# Design review: a minibinder against a histidine phosphatase family protein

The target is a histidine phosphatase family protein from Gammaproteobacteria.

Target sequence: MDRHELLILRHAKSAWNTGAPSDFERPLSKRGRRDAPRMGRFLARENLRPDYVVSSPATRARQTVVAVCSELDITEQEIHWDDRIYHASTGALMDVLSESPEEASRVLIAGHNPGLEVLVQTLSRAPVPMPGDWKLMPTAAVAHLDIPGRWCDLDGGIARLVSLTRAKSLKD

Starting binder: MKLYEFEIDLYRKDGDEDDPITLFIFSWLSSEKKAEKKAKKIIKAFEKLKGWKAEVEEYTIVE

Computed backbone of the complex, before any changes:
């Protein structure tokens, strides 16, 4: 089986003035805590449960991916944390993804912009239309891509963008 | 000195919280601590404009 799927998740809306000692530790806002599980339920309804999850360990990303994964019956202990994803360039993101287990059919990566937006554009074989509000990957958004070939052979321009789902388009 | 990109969401206080105006500001700064301080200054500057609220979602070194 040479077909893989990639879910690219941007962390949900973060908060300011929370007493966090650093940007790394800045947590989700109330809106972010609403949106993250909502996205998780959407992924569950669409039968898009990943079998390998890798995330930035920054607090806002951790809180997002834990909430999403909880709706998918994926425990926090099953999530792989990779420091390279925190504020990563697209190149670093591709390195992380290329190290995914080859038996993983659907990988979810959770991280930060601008790296994630550029990653979607870099991987997609067709030009990705820019939305009217100029936000390709708003907070809590998920991009879903079909990835031909092996993870270790990941390269630009090979993926088909299946969908891009925004949290604000979701109910419940 | 490194170049920082700030992603800023601007909301009208009487507007839809799901529909902000997003701005990007770039600034040369010597440290992440100065970037954090600048993010707080940006927020305060827009709050001085009556009817507006600003949030800085991310600030990241470019390249």
């Amino acid at each position: 089986m040479d077909r893989h799927e990639l879910l690219i998740l941007r962390h949900a809306k973060s908060a300011w003035n929370t007493g966090a000692p650093s940007d790394f530790e800045r947590p989700l806002s109330k809106r972010g805590r609403r949106d993250a599980p909502r996205m998780g339920r959407f992924l569950a309804r669409e039968n898009l449960r990943p079998d390998y999850v890798v995330s930035s360990p920054a607090t806002r990303a951790r809180q997002t991916v834990v909430a999403v994964c909880s709706e998918l019956d994926i425990t926090e202990q099953e999530i792989h944390w990779d420091d390279r994803i925190y504020h990563a360039s697209t190149g670093a993101l591709m390195d992380v993804l290329s190290e995914s287990p080859e038996e993983a059919s659907r990988v979810l990566i959770a991280g930060h912009n601008p790296g994630l937006e550029v990653l979607v554009q870099t991987l997609s074989r067709a030009p990705v239309p820019m939305p009217g509000d100029w936000k390709l990957m708003p907070t809590a958004a998920v991009a879903h891509l079909d990835i031909p070939g092996r993870w270790c052979d990941l390269d630009g321009g090979i993926a088909r963008l299946v969908s891009l789902t925004r949290a604000k388009s979701l109910k419940d | 000195m490194k170049l920082y990109e700030f992603e800023i969401d601007l909301y009208r206080k009487d507007g839809d919280e799901d529909d902000p105006i997003t701005l990007f500001i770039f600034s040369w700064l010597s440290s992440e601590k100065k970037a954090e301080k600048k993010a707080k200054k940006i927020i305060k500057a827009f709050e001085k404009l009556k009817g507006w609220k600003a949030e800085v979602e991310e600030y990241t070194i470019v390249e």

All structures and binding changes here come from computational predictions of each mutant's interface, and none is measured.

## The acidic loop and strand 3

With D18→W + D19→Y, the binder is predicted to bind far worse than the starting design, which remains the incumbent. In the binder's loop, D18 forms salt bridges with target R31 and R34 and rests against target K168, which D19 only grazes. The mutant cannot be placed reliably, plausibly because two aromatic rings replace negative charges beside a basic patch.

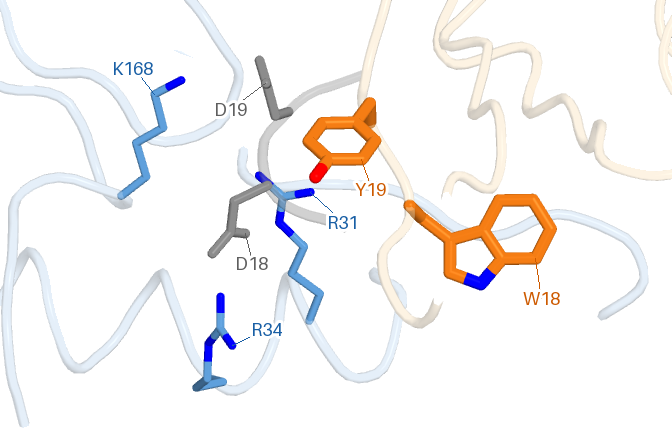
D18→W + D19→Y overlaid on the incumbent's pose, with old side chains gray, new ones orange, and target R31, R34 and K168 blue. Only one of the repeated predictions is pictured each time, with dashes for its possible hydrogen bonds; the discussion ignores those that don't recur across predictions.

In the predictions, S27→V + E57→V appears neutral, and the incumbent stays. Binder position 27, on strand 2, makes no lasting contact in either form. On strand 3, E57 pairs with target K13 and hydrogen-bonds to target S14 and R26, whereas valine only skims this surface. Those polar bonds may be worth less than they look.

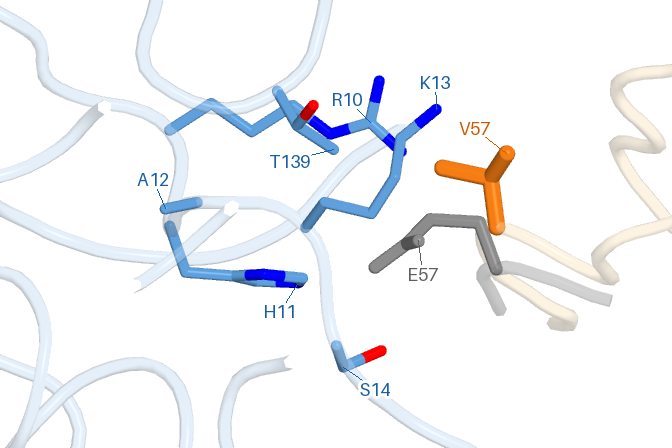
E57→V among target R10, H11, K13, S14 and T139.

For E57→S + E58→N, the computed verdict is a greatly impaired binder. No dependable pose remains. Besides changing E57, this mutant removes the binder's E58 carboxylate, which hydrogen-bonds to target H11 and pairs with target R60. Since position 57 tolerates valine, suspicion falls on E58→N, although serine may contribute.

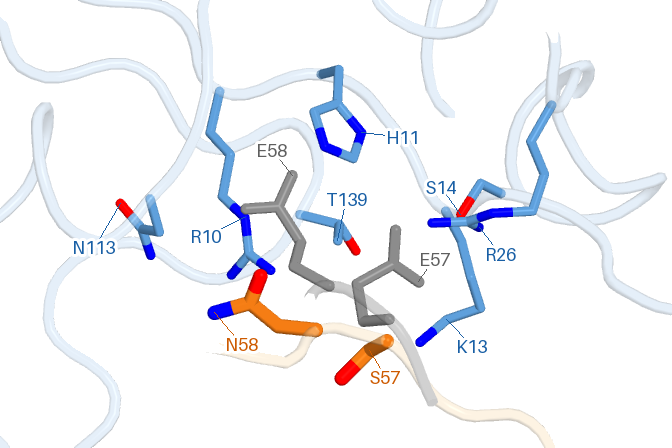
E57→S + E58→N near target H11, K13, S14 and R26.

The predicted affinity of D18→L + E58→I comes out behind the incumbent's. Neither hydrophobic replacement can keep the original salt bridges, from D18 to target R31 and R34 and from E58 to target R60. The mutant's placement is uncertain, and either loss could be responsible.

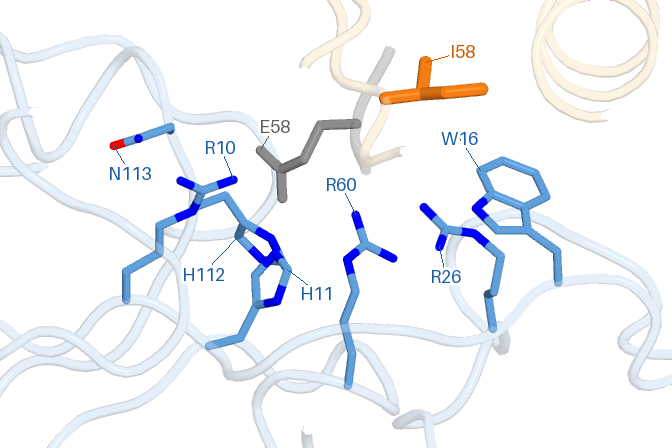
E58→I near target R10, H11, R60 and H112.

## Helix 1 and the sheet

With I43→M + E57→V, the binder is expected to bind better, and this mutant becomes the incumbent. On helix 1, methionine lies against target W16, as isoleucine does. V57 again gives up its polar bonds, while binder E7 gains a salt bridge to target K135 and binder E58 settles against target H112. Given the earlier neutral mutant containing V57, flexible methionine may fit the tryptophan better, but it is not tested alone.

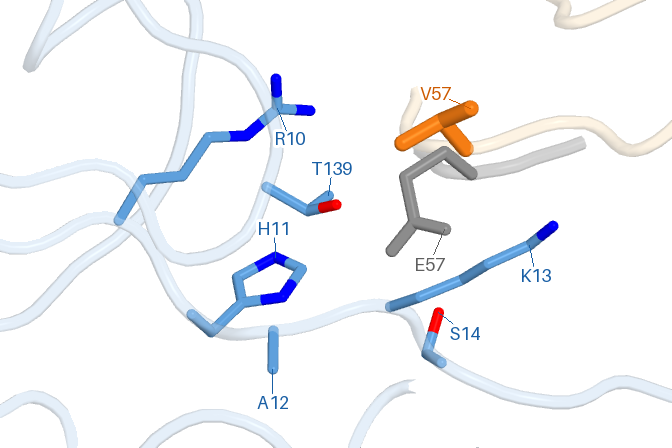
E57→V beside target R10, K13, S14 and T139.

As modelled, Y11→F + T22→R appears to compromise binding. On strand 1, F11 loses the tyrosine's faint contact with target K13. On strand 2, R22 trades packing against target K135 for a salt bridge to target E117 and a hydrogen bond to the backbone of target W134. Binder E7 also loses its bridge to K135, and the new bonds apparently do not compensate.

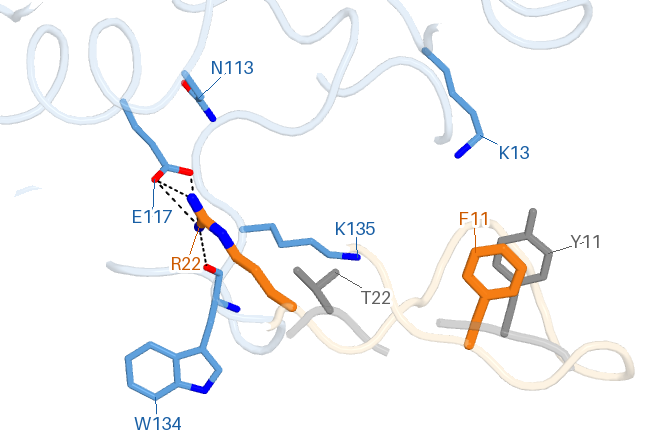
Y11→F + T22→R with target K13, E117, W134 and K135.

The predicted verdict on Y11→W + V57→D is an equivalent binder, so neither mutation is kept. W11 finds no stable partner, while D57 restores a salt bridge to target K13 and binder E63 gains a hydrogen bond to target S89. Once more, an acid at position 57 brings no evident advantage.

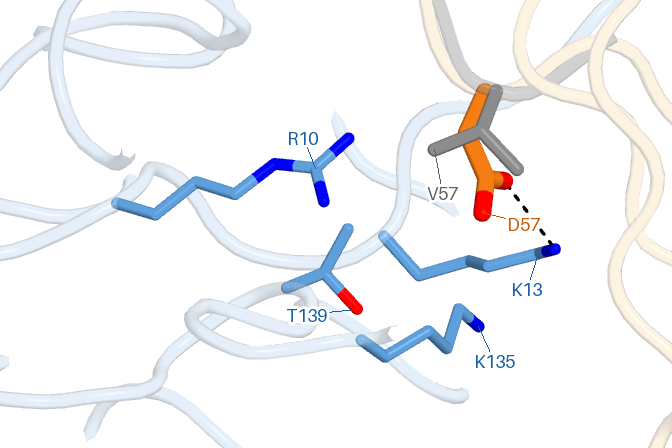
V57→D near target R10, K13, K135 and T139.

In computed affinity, D9→L + A39→S falls far behind the incumbent. On strand 1, D9 pairs with target K135 in the incumbent, and on helix 1, A39 sits against target W16. The mutant has no reliable pose. Both the lost charge and a hydroxyl introduced into a nonpolar contact are plausible causes.

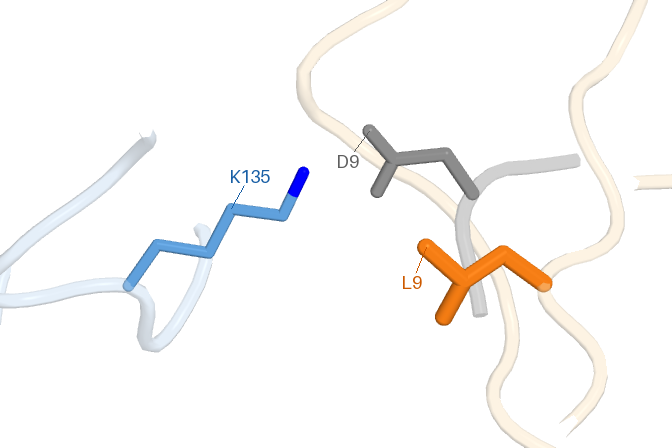
D9→L beside target K135.

Making M43→V + E63→L is predicted to weaken binding. Valine, shorter and less suited to a helix, no longer holds contact with target W16, and binder K40 loses that ring too. At the binder's C-terminus, leucine gives up E63's packing against target S89 and its hydrogen bond to the backbone of target T90. Either site could explain the decline.

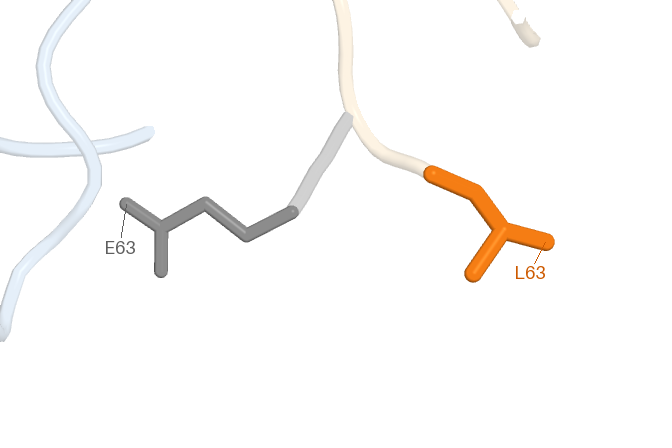
E63→L, with the incumbent overlaid on the mutant's pose and no target residue near enough to draw.

## The charged contacts of strands 1 and 3

By prediction, E55→R + E58→I appears to compromise binding severely. In the incumbent, E55 pairs with target K13, while E58 bridges target R10 and R60 and hydrogen-bonds to target H11, H112 and the N113 backbone. The mutant cannot be positioned with confidence. Arginine would likely repel the lysine, and isoleucine cannot satisfy that polar, basic pocket.

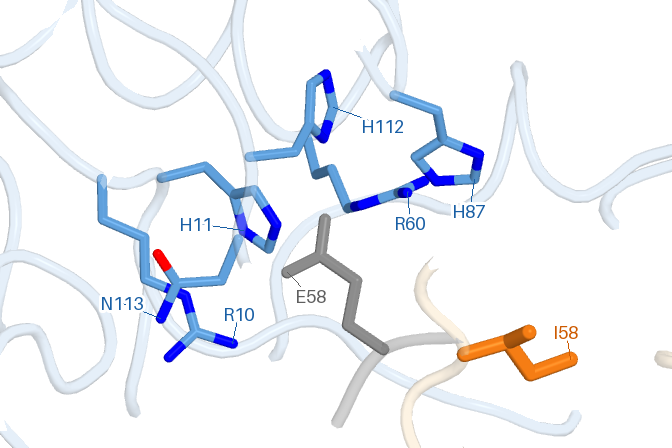
E58→I overlaid on the incumbent's pose, among target R10, H11, R60, H112 and N113.

E7→A + D19→E is modelled as a greatly impaired binder. Alanine removes the strand 1 carboxylate that bridges target R10 and K135, and no trustworthy pose emerges. D19 only brushes target K168 and glutamate preserves its charge, so E7→A is the likelier cause, though the two are not separated.

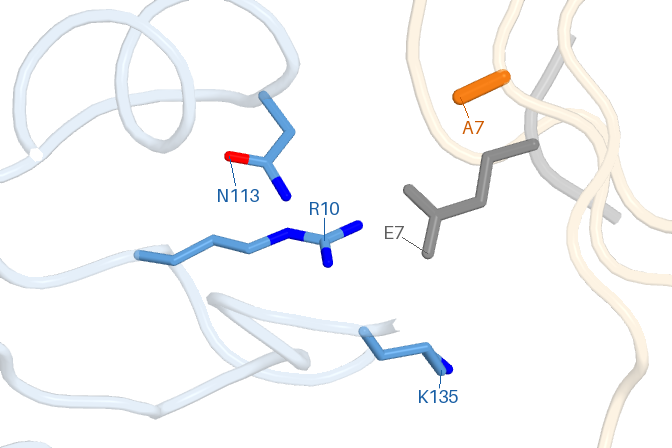
E7→A near target R10, N113 and K135.

## The loop and the surface around target W16

The expected affinity of E17→P + T22→G trails the incumbent's. In the loop, P17 turns a marginal contact with target R31 into a backbone hydrogen bond, but G22 only grazes target D133 and K135, losing threonine's packing against the lysine. Glycine may also loosen strand 2, and proline removes a negative charge near basic residues.

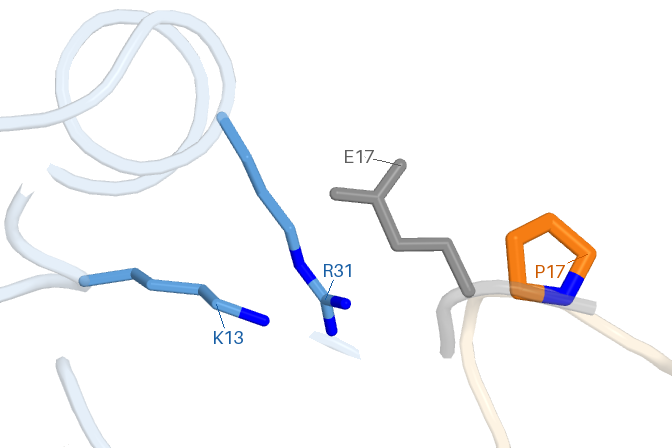
E17→P with target K13 and R31.

With P20→S + E36→Y, the binder is predicted to bind better, and both mutations carry forward. Neither original residue holds a steady contact. In the loop, S20 now hydrogen-bonds to target K135, although binder E7 loses its bridge there. On helix 1, Y36 lies against target W16, S22, D23 and R26 and hydrogen-bonds to the backbone of target A20. A ring with a polar tip seems well suited to this mixed surface, but either mutation may contribute.

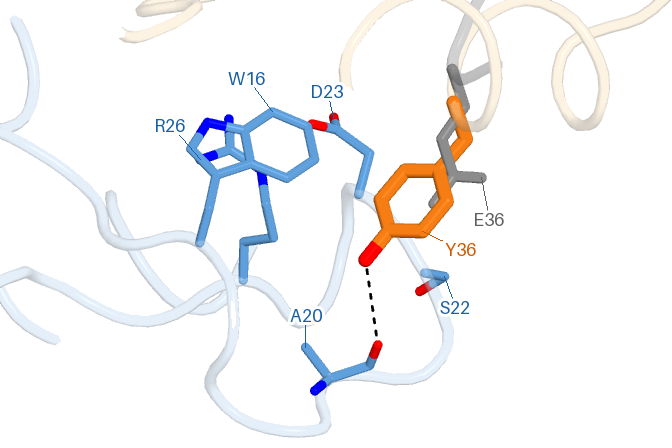
E36→Y among target W16, A20, S22, D23 and R26.

In the calculations, E5→Q + Y59→Q appears to boost binding, making it the incumbent. On strand 1, position 5 stays at the fringe of target P114. On strand 3, Q59 keeps the contact with target D23 but loses a backbone hydrogen bond to target H87. Elsewhere, binder Y36 reaches target P21, and binder E32 no longer sits close to the like charge of target D23. These indirect changes may explain the gain.

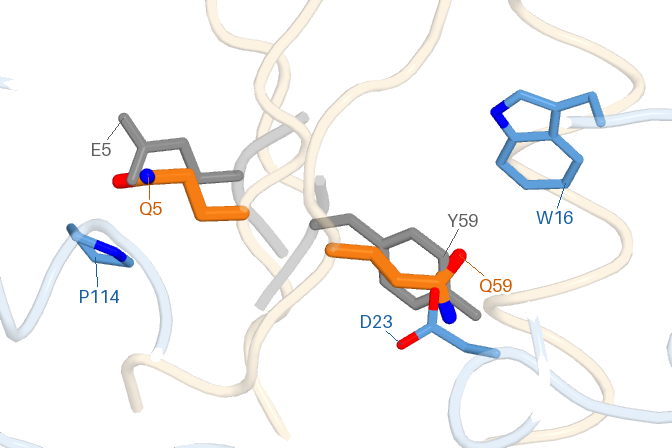
E5→Q + Y59→Q with target W16, D23 and P114.

## The start of strand 3

The computed verdict on E7→M + V56→R is a severely impaired binder. In the incumbent, E7 pairs with target R10, while V56 touches target W16 and bonds to it through the backbone. The mutant has no well-defined pose. Methionine cannot form the salt bridge, and arginine adds bulk and positive charge near an already basic surface.

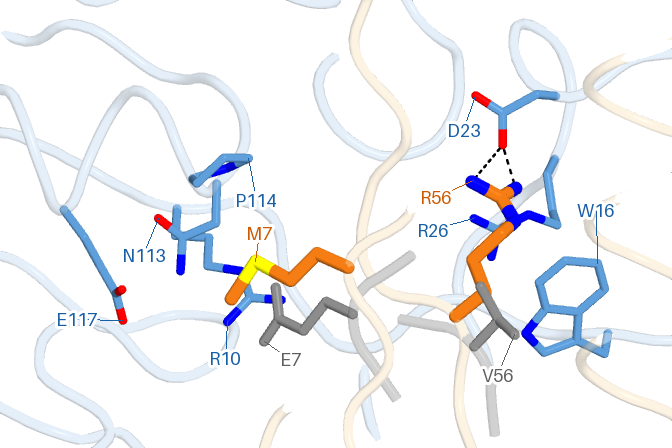
E7→M + V56→R near target R10, W16, D23 and R26.

The modelled affinity of D18→E + E55→D comes out far behind, although both charges are preserved. E18 loses the salt bridge to target R31 and the packing against target K168. D55 still pairs with target K13 and adds a hydrogen bond to target W16. Binder E58 and T60 gain bonds to the target N113 backbone, but the loop's E17 and S20 lose theirs to target K13 and K135. Side-chain length seems to matter alongside charge.

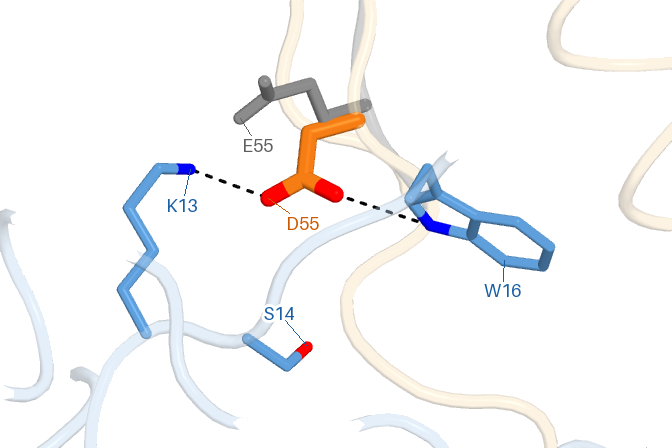
E55→D beside target K13, S14 and W16.

With E55→Q + V56→M, the binder is expected to bind worse, and the incumbent stands. Q55 still touches target K13 and bonds to the backbone of target S14, but the salt bridge is gone. M56 lies against target W16 and R26, while its backbone bonding shifts from W16 to target S14 and R26. Binder E47 gains a hydrogen bond to target N17. The lost charge pair or the shifted backbone may outweigh these additions.

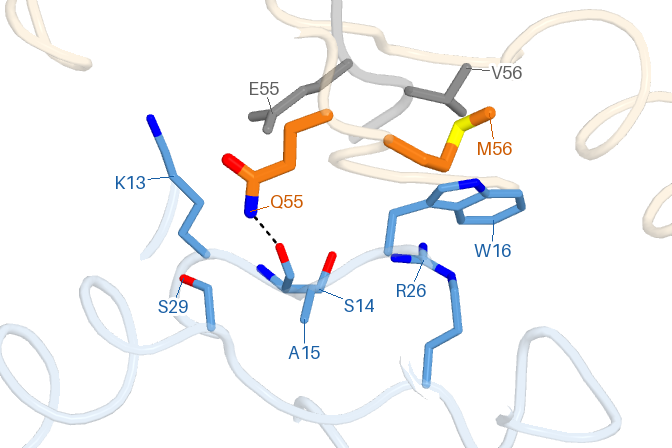
E55→Q + V56→M with target K13, S14, W16 and R26.

## The whole interface

The best design carries E5→Q + P20→S + E36→Y + I43→M + E57→V + Y59→Q. Its interface is confidently modelled, and it is predicted to bind far better than the starting design.

Final binder: MKLYQFEIDLYRKDGDEDDSITLFIFSWLSSEKKAYKKAKKIMKAFEKLKGWKAEVVEQTIVE

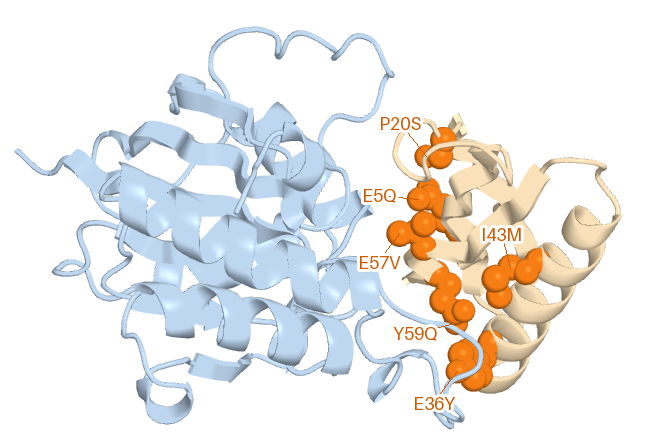
The final complex, with the target pale blue, the binder pale orange and side chains that differ from the start as orange spheres.

The predictions favor acids facing the target's basic residues: binder E58 in the pocket of target R10, H11, R60 and H112, binder E7 at target R10, binder E55 at target K13, and binder D18 at target R31. Around target W16 they favor nonpolar packing from binder Y36, A39, M43, V56 and the K40 side chain, with V56's backbone hydrogen bond intact. A small hydrogen-bonding residue at binder position 20 and glutamines at 5 and 59 accompany predicted gains, while position 57 needs no charge.

The predictions disfavor mutants that remove those acids or binder D9, swap the acid lengths at 18 and 55, shorten M43, enlarge V56 or replace T22. Because every mutation is tested with a partner, each preference is an inference, with repeated support for keeping the binder's E58, E55, D18 and E7.